Nanobody design against a TfoX/Sxy family protein

The target was a TfoX/Sxy family DNA transformation protein from Actinospicaceae, possibly a single domain of it. The site was a largely helical surface where glutamates and glutamines lay beside hydrophobic side chains. All structures and outcomes here were computed, and none was tested experimentally.

Target sequence: MGTVIHGLSIDRAVNIGPVLSARLRSVGIESLEQLKRQGALEVWQLIAEQTPPEECVHTLLALEGAIRATRWTAIDQAERDRLVAAAGLDG

Starting nanobody, numbered sequentially along the chain: QVQLVESGGGLVQTGGSLRLSCAASGRTDSINAYGWFRQAPGKEREFVSSIHWSVGPTFYANSVKGRFTISRDNAKNTVYLQMNSLKAEDTAVYYCAARPRGRGYLRYPESYAYWGQGTQVTVSS

Predicted starting complex, target first:
């Protein structure tokens, strides 16, 4: 078994381009399984905290969509509103 | 629930070093990050450093970068703060804090639910 990364590499996940992948790796997220285990909000907070002036709701939705294996635009409005509120972006 | 006990504070001359320890006990399975904060007399509590227990990234206040290092010992459930090149402005009570899952940014004290009693660090010339 060893120390290999389990699950899909994060750079191959839905919604995750090269820039976001690099940010995720910088906080220790290298696979979709790691992202799923931590959750979109937790991981978004880690990467936003590392570079706080660059916060973006679309990044949060991209992470949630990656967890669900769907495009972030398919996340329904009620769930988007909950994520935005939890991230402190509403207001 | 979660108890945090700091140790390692004391009196040290400028340029010196101290290592603070924070032993965590109790129901720590819900804790995903630990932080160090400090408070000097007449000032607000300020962020010093934090570590995300699950994935490992560390964060530092600009005033301590390059001088302080946060680390962990999973077997002892203990967080350390190595403080080098100490300056008079580092004089404060240092608090260890524990952050449950589902809280806010690691630099904000409001994100932490459990706090130690603090340990005094005094830096003299």
């Amino acid at each position: 078994m060893g120390t290999v990364i389990h699950g899909l590499s994060i750079d191959r996940a839905v919604n995750i381009g090269p820039v976001l992948s690099a940010r995720l790796r910088s906080v220790g997220i290298e696979s979709l399984e790691q992202l799923k285990r931590q959750g979109a909000l937790e991981v978004w907070q880690l990467i936003a905290e590392q570079t706080p002036p660059e916060e973006c709701v679309h990044t949060l939705l991209a992470l949630e969509g990656a967890i669900r294996a769907t495009r972030w635009t398919a996340i329904d409005q009620a769930e988007r509103d909950r994520l935005v509120a939890a991230a402190g972006l509403d207001g | 629930q979660v108890q945090l006990v700091e140790s390692g504070g004391g009196l040290v001359q400028t340029g010196g070093s101290l290592r603070l320890s924070c032993a965590a006990s109790g129901r720590t399975d819900s804790i995903n990050a630990y932080g160090w904060f400090r408070q000097a007399p007449g000032k607000e509590r300020e962020f010093v450093s934090s570590i995300h227990w699950s994935v490992g990234p560390t964060f530092y206040a600009n005033s301590v970068k390059g001088r302080f290092t946060i680390s962990r010992d999973n077997a002892k459930n203990t967080v350390y703060l190595q403080m080098n090149s100490l300056k008079a402005e580092d004089t404060a009570v240092y608090y260890c804090a524990a952050r449950p899952r589902g809280r806010g940014y690691l630099r904000y004290p409001e994100s932490y639910a459990y706090w130690g009693q603090g340990t005094q660090v005094t830096v003299s010339s």

At the start, the binder's N32 in CDR1 and H52 in CDR2 hydrogen-bonded to the target's E42, while R99 in CDR3 formed a salt bridge with it. CDR2 also rested on the target's V27, Q38, L46, E49 and Q50, and CDR3 ran along Q45, L46 and E49. All edits were to the binder.

Candidate 1. With V55R and P57L in CDR2 and Y105S and R107S in CDR3, predicted affinity decreased sharply. No reliable pose emerged, so only the old contacts could be examined. Y105 had lain against the target's Q45 and E49, and R107 had formed a salt bridge with E49. Serine was probably too short for either role, though the CDR2 edits may also have contributed. The starting design was kept.

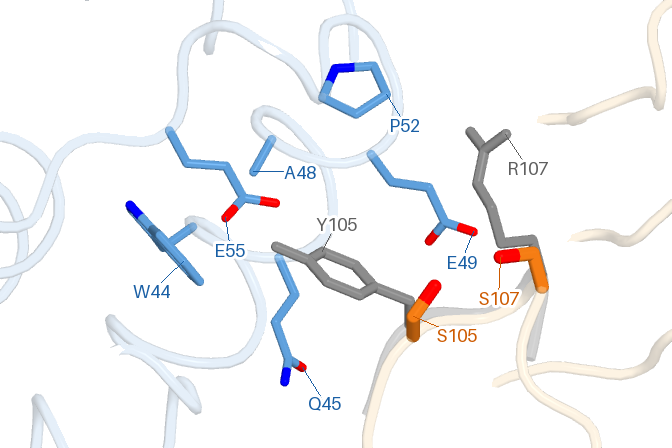
Y105S and R107S overlaid on the earlier pose near target Q45, E49 and E55, with old side chains gray, new ones orange and target residues blue. Throughout, dashed lines are the polar contacts of just the one model drawn; some don't hold up in repeat predictions, and the text doesn't count them.

Candidate 2. V55F, P57F, G104Q and Y105N made the modelled interaction much weaker. The compact V55 and P57 had rested on the target's Q38 and V27 respectively, where aromatic rings may not have fitted. In CDR3, the edits removed a flexible glycine and the tyrosine that hydrogen-bonded to target E55. Without a dependable pose, these effects could not be separated.

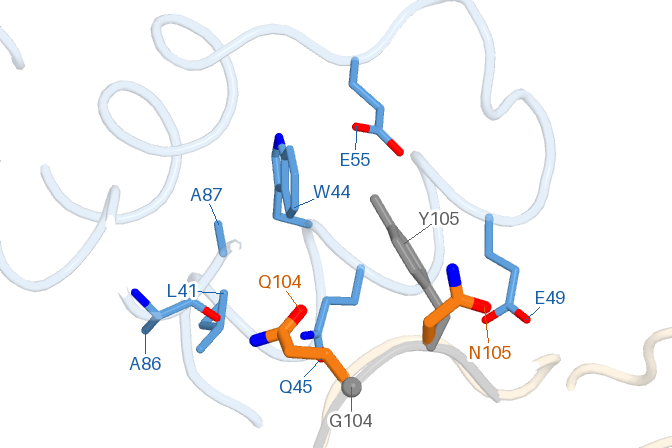
Y105N and G104Q overlaid on the earlier pose near target Q45, E49 and E55.

Candidate 3. V55L and R107H increased predicted affinity. The longer leucine kept valine's contact with target Q38 and also reached I29. H107 gave up arginine's salt bridge to target E49 but still packed against it and hydrogen-bonded to it. Elsewhere, binder S54 gained a hydrogen bond to Q38, while P57 lost touch with L46 and Y105 with E55. Better coverage around Q38 plausibly helped, although neither edit was tried alone. This became the best design so far.

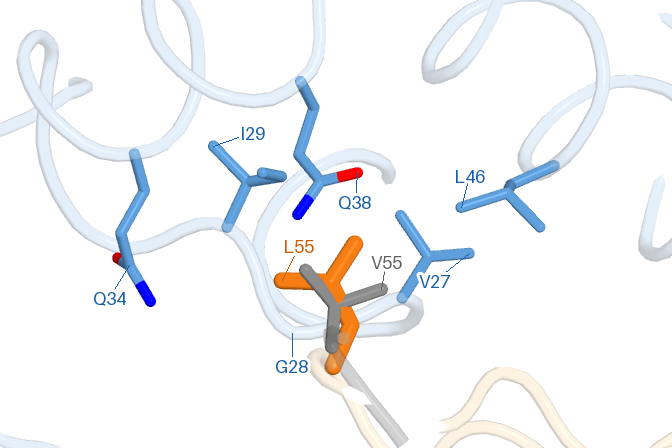
V55L beside target V27, I29 and Q38.

Candidate 4. Predicted affinity fell steeply with S54A, R99K, G104R and Y105L, and the binder could not be placed with confidence. Alanine lacked the hydroxyl that S54 had offered target Q38. Lysine kept the charge of R99, but perhaps could not span target E42 and Q45 as arginine's broad tip had. Both CDR3 edits near Q45 were further possible causes.

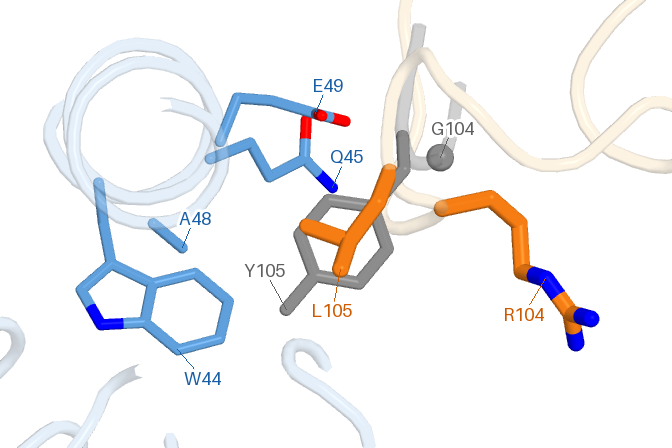
Y105L and G104R near target W44, Q45, A48 and E49.

Candidate 5. The combination of H52W, P57L, R103T and G104Y weakened the modelled interaction greatly. H52 had both hydrogen-bonded to target E42 and leaned on L46, an arrangement that the larger tryptophan might have disturbed. P57 had touched V27, whereas R103 and G104 had only grazed Q45. The pose was too uncertain to show which edit mattered.

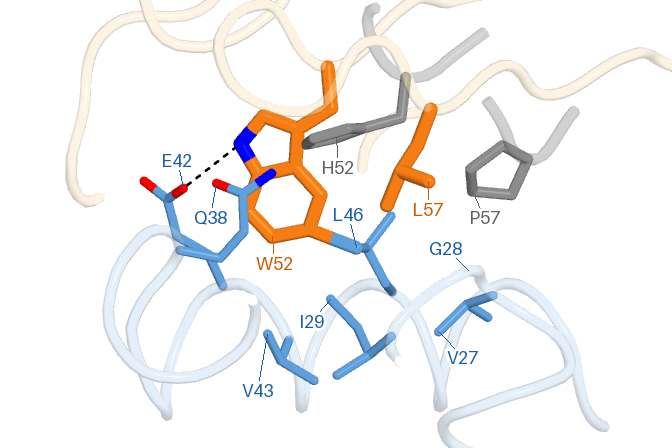
H52W and P57L near target V27, E42 and L46.

Candidate 6. After L55A and R103G, predicted affinity dropped a long way and no credible complex formed. Alanine was probably too small to cover target I29 and Q38 as leucine had. R103 had little direct contact to lose, but a glycine there could have loosened CDR3.

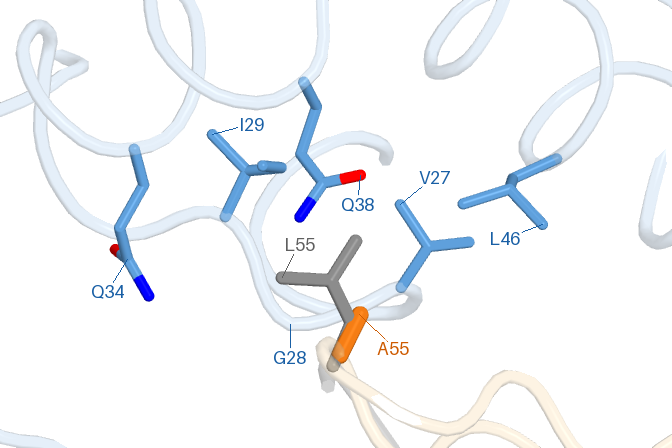
L55A overlaid on the earlier pose near target I29 and Q38.

Candidate 7. H52Y and L55F left the modelled interaction far weaker, with no settled pose. Tyrosine could still donate a hydrogen bond, but from farther out than the histidine that had met target E42. Phenylalanine put a rigid ring where leucine had fitted against I29 and Q38. Crowding in CDR2 was a reasonable guess.

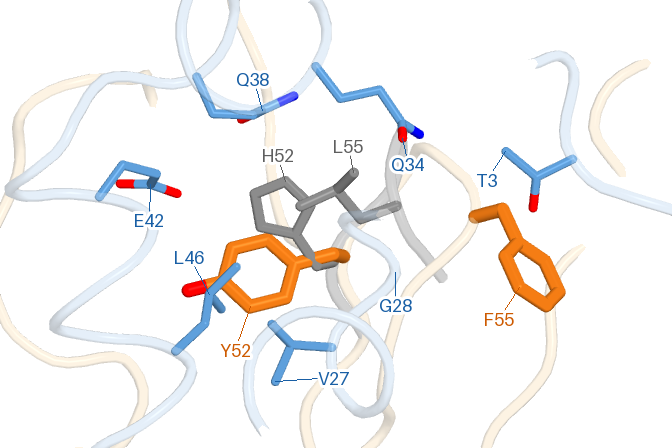
H52Y and L55F overlaid on the earlier pose near target Q38, E42 and L46.

Candidate 8. With N32S in CDR1 and G102D in CDR3, the modelled interaction got stronger. Serine preserved the hydrogen bond to target E42. Where glycine had made no lasting contact, D102 packed against target L41 and formed hydrogen bonds with E42 involving backbone atoms. Binder R101 now lay against E42 and bonded to the backbone of Q38, and the backbone of G104 bonded to Q45. This closer fit of CDR3 apparently outweighed the like charges of D102 and E42. Both edits were carried into the new best design so far.

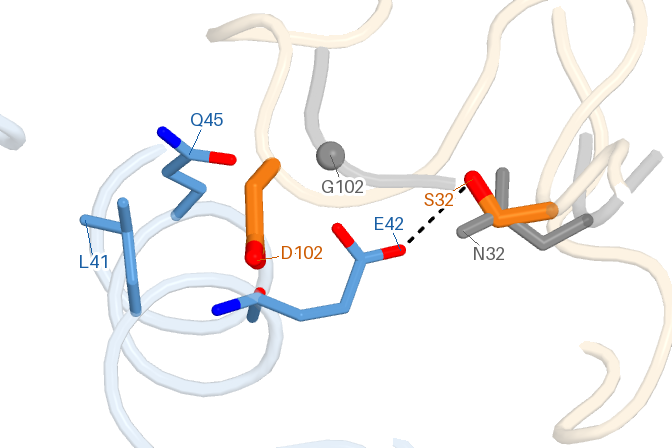
G102D and N32S with target L41, E42 and Q45.

Candidate 9. L55H, F59V, R101H and Y105H brought a large decrease in predicted affinity. F59 had spread across target L46, E49 and Q50, more surface than valine was likely to cover. The histidines replaced a hydrophobic contact at I29, an arginine that reached the target backbone, and a tyrosine that had regained its bond to E55. With no trustworthy pose, any of these could have been responsible.

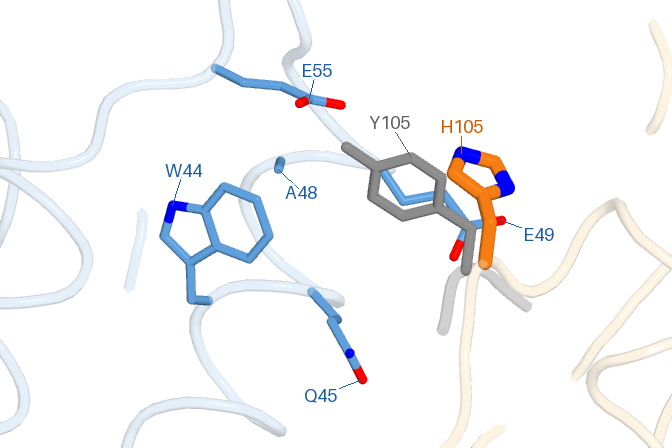
Y105H overlaid on the earlier pose near target Q45, A48, E49 and E55.

Candidate 10. The modelled interaction became much weaker with P57F and H107F, and the binder's placement was uncertain. Phenylalanine resembled H107 in having a ring, but its side chain could not hydrogen-bond to target E49. At position 57, it may have been too bulky for the spot proline had occupied against V27.

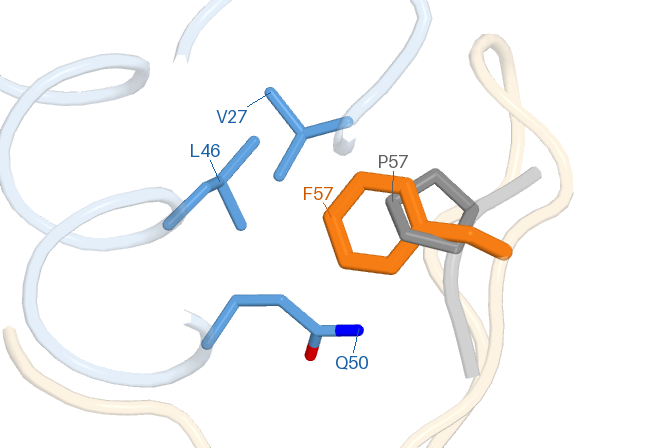
P57F near target V27, L46 and Q50.

Candidate 11. L55I, P57V, Y105L and A113E raised predicted affinity. I55 stayed on target Q38 and touched G28 in place of I29, while V57 kept proline's contact with V27. L105 held on to Q45 and A48 but lost tyrosine's contacts with E49 and E55, and neighboring binder L106 now packed against E49. Position 113 in CDR3 made no persistent contact before or after. These small shifts did not clearly explain the gain, but they showed that Y105L, also present in candidate 4, could be tolerated. All four edits entered the best design so far.

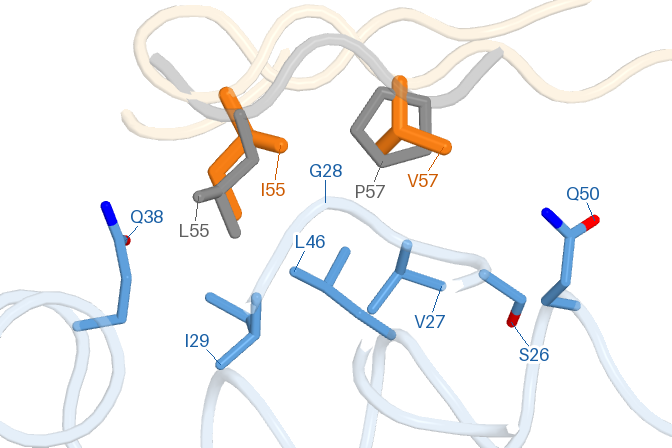
L55I and P57V near target V27, G28 and Q38.

Candidate 12. I55H and L106N lowered predicted affinity greatly, leaving no convincing pose. I55 had sat against target G28 and Q38, and L106 against L46 and E49. Asparagine could in principle keep the backbone hydrogen bond to E49, so the loss of hydrophobic packing at one or both positions seemed the likelier cause.

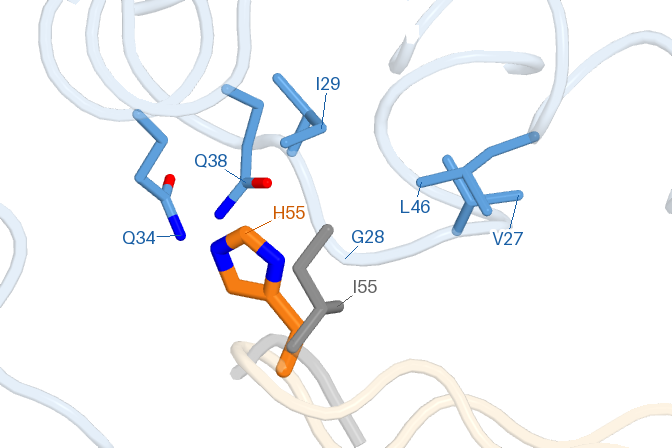
I55H overlaid on the earlier pose near target G28, I29 and Q38.

Candidate 13. With H52Y and R101G, the modelled interaction weakened drastically and the pose became unreliable. Glycine removed the long side chain that had lain on target E42 and reached the backbone of Q38. As in candidate 7, tyrosine may have been too long to take over histidine's bond to E42, but again it was not tested alone.

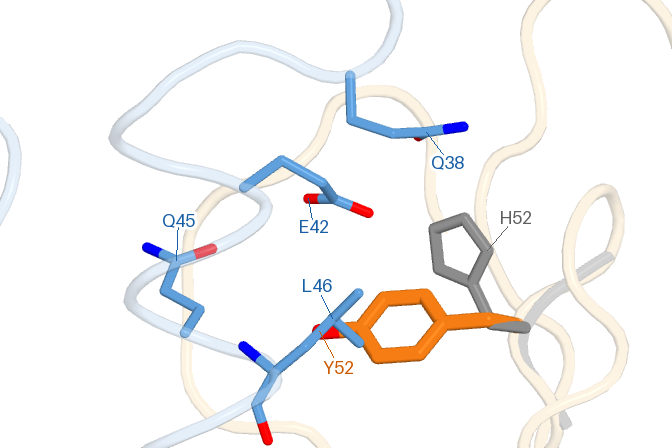
H52Y overlaid on the earlier pose near target E42 and L46.

Candidate 14. H52F, I55V, D102G and H107R caused a steep fall in predicted affinity, with no well-defined complex. Phenylalanine could not supply the hydrogen bond from H52 to target E42, and glycine gave up the packing of D102 on L41. The last three edits restored residues that had been compatible with the starting pose, which cast suspicion on H52F, though they might have behaved differently in this background.

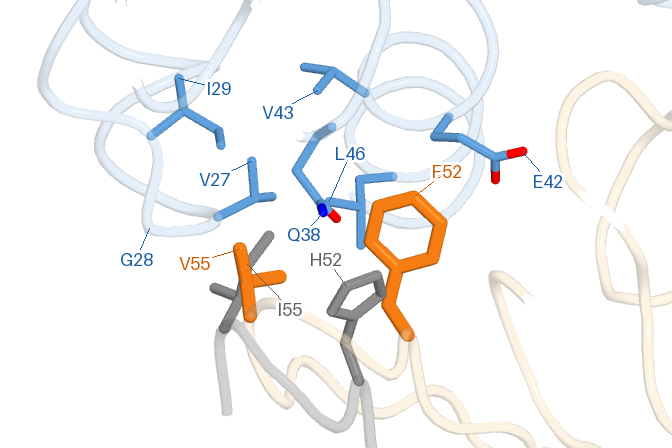
I55V and H52F near target G28, Q38, E42 and L46.

Candidate 15. Predicted affinity was far lower after R101N and R103S, and no pose could be trusted. Asparagine probably lacked the reach of R101 toward the backbone of target Q38. R103 had merely brushed Q45, but together the edits removed positive charge on both sides of binder D102, which may have made its approach to target E42 more costly.

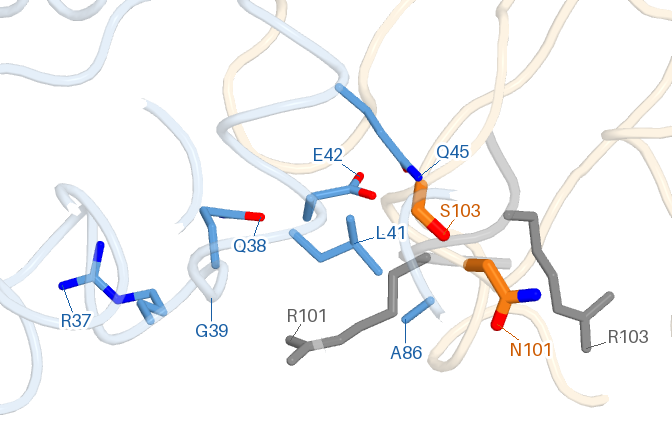
R101N and R103S overlaid on the earlier pose near target Q38, E42 and Q45.

Candidate 16. I55N and F59Y produced a much weaker modelled interaction without a firm pose. Asparagine put a polar amide where isoleucine had packed against target G28 and Q38. Tyrosine kept the ring that had covered L46, E49 and Q50, but its hydroxyl may have lacked room or a partner.

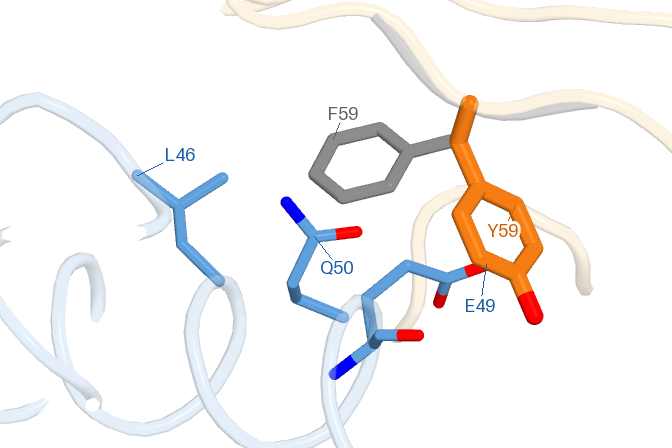
F59Y overlaid on the earlier pose near target L46, E49 and Q50.

Candidate 17. S54R and R103I decreased predicted affinity heavily and gave no dependable placement. Arginine was probably too long to reproduce serine's close hydrogen bond to target Q38. The faint contact of R103 with Q45 explained little, although isoleucine would have changed the loop's charge and perhaps its shape.

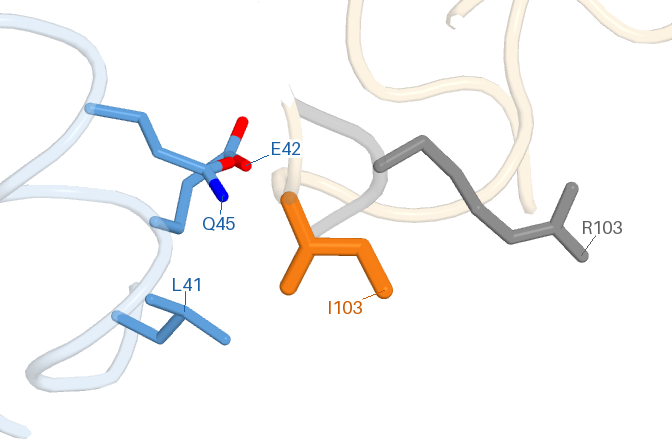
R103I overlaid on the earlier pose near target L41, E42 and Q45.

The best design overall was candidate 11, which carried N32S, V55I, P57V, G102D, Y105L, R107H and A113E relative to the start. Its predicted affinity was far higher than that of the starting design, and its interface was modelled with moderate confidence.

Final sequence: QVQLVESGGGLVQTGGSLRLSCAASGRTDSISAYGWFRQAPGKEREFVSSIHWSIGVTFYANSVKGRFTISRDNAKNTVYLQMNSLKAEDTAVYYCAARPRDRGLLHYPESYEYWGQGTQVTVSS

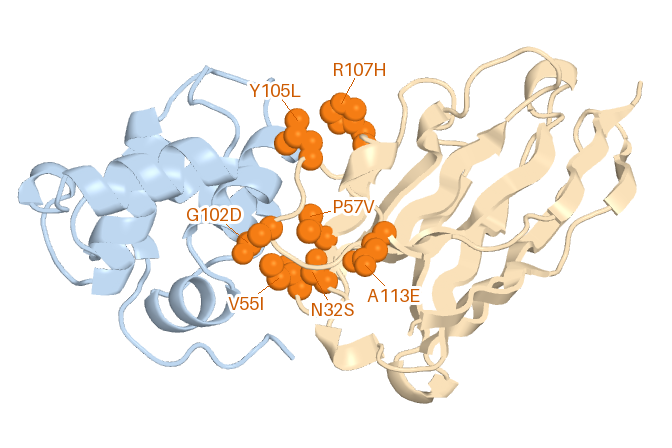
The final complex, with the target pale blue, the binder pale orange and side chains that differ from the start shown as orange spheres.

Because edits always came in groups, the preferences at single positions remained inferences. The predictions favored a polar network around the target's E42, with hydrogen bonds from binder S32 and H52, a salt bridge from R99, and R101 and D102 lying close by. At the target's E49 they favored a hydrogen-bonding side chain at binder position 107, where histidine served without a salt bridge. A small hydroxyl at 54 suited target Q38, and R99 and the backbone of G104 engaged Q45.

Around this network, the predictions favored modestly sized hydrophobic side chains: leucine or isoleucine at binder position 55 against target Q38 and the adjoining loop, valine or proline at 57 against V27, and leucine or tyrosine at 105 against Q45 and A48. Binder F59 and L106 covered target L46 and E49. The changes to avoid, on these predictions, were larger rings at 52, aromatic, polar or very small residues at 55, bulkier ones at 57, and loss of the arginine at 101. Every candidate that replaced R103 or G104 also fared poorly despite their limited contacts, so the predictions favored leaving both in place.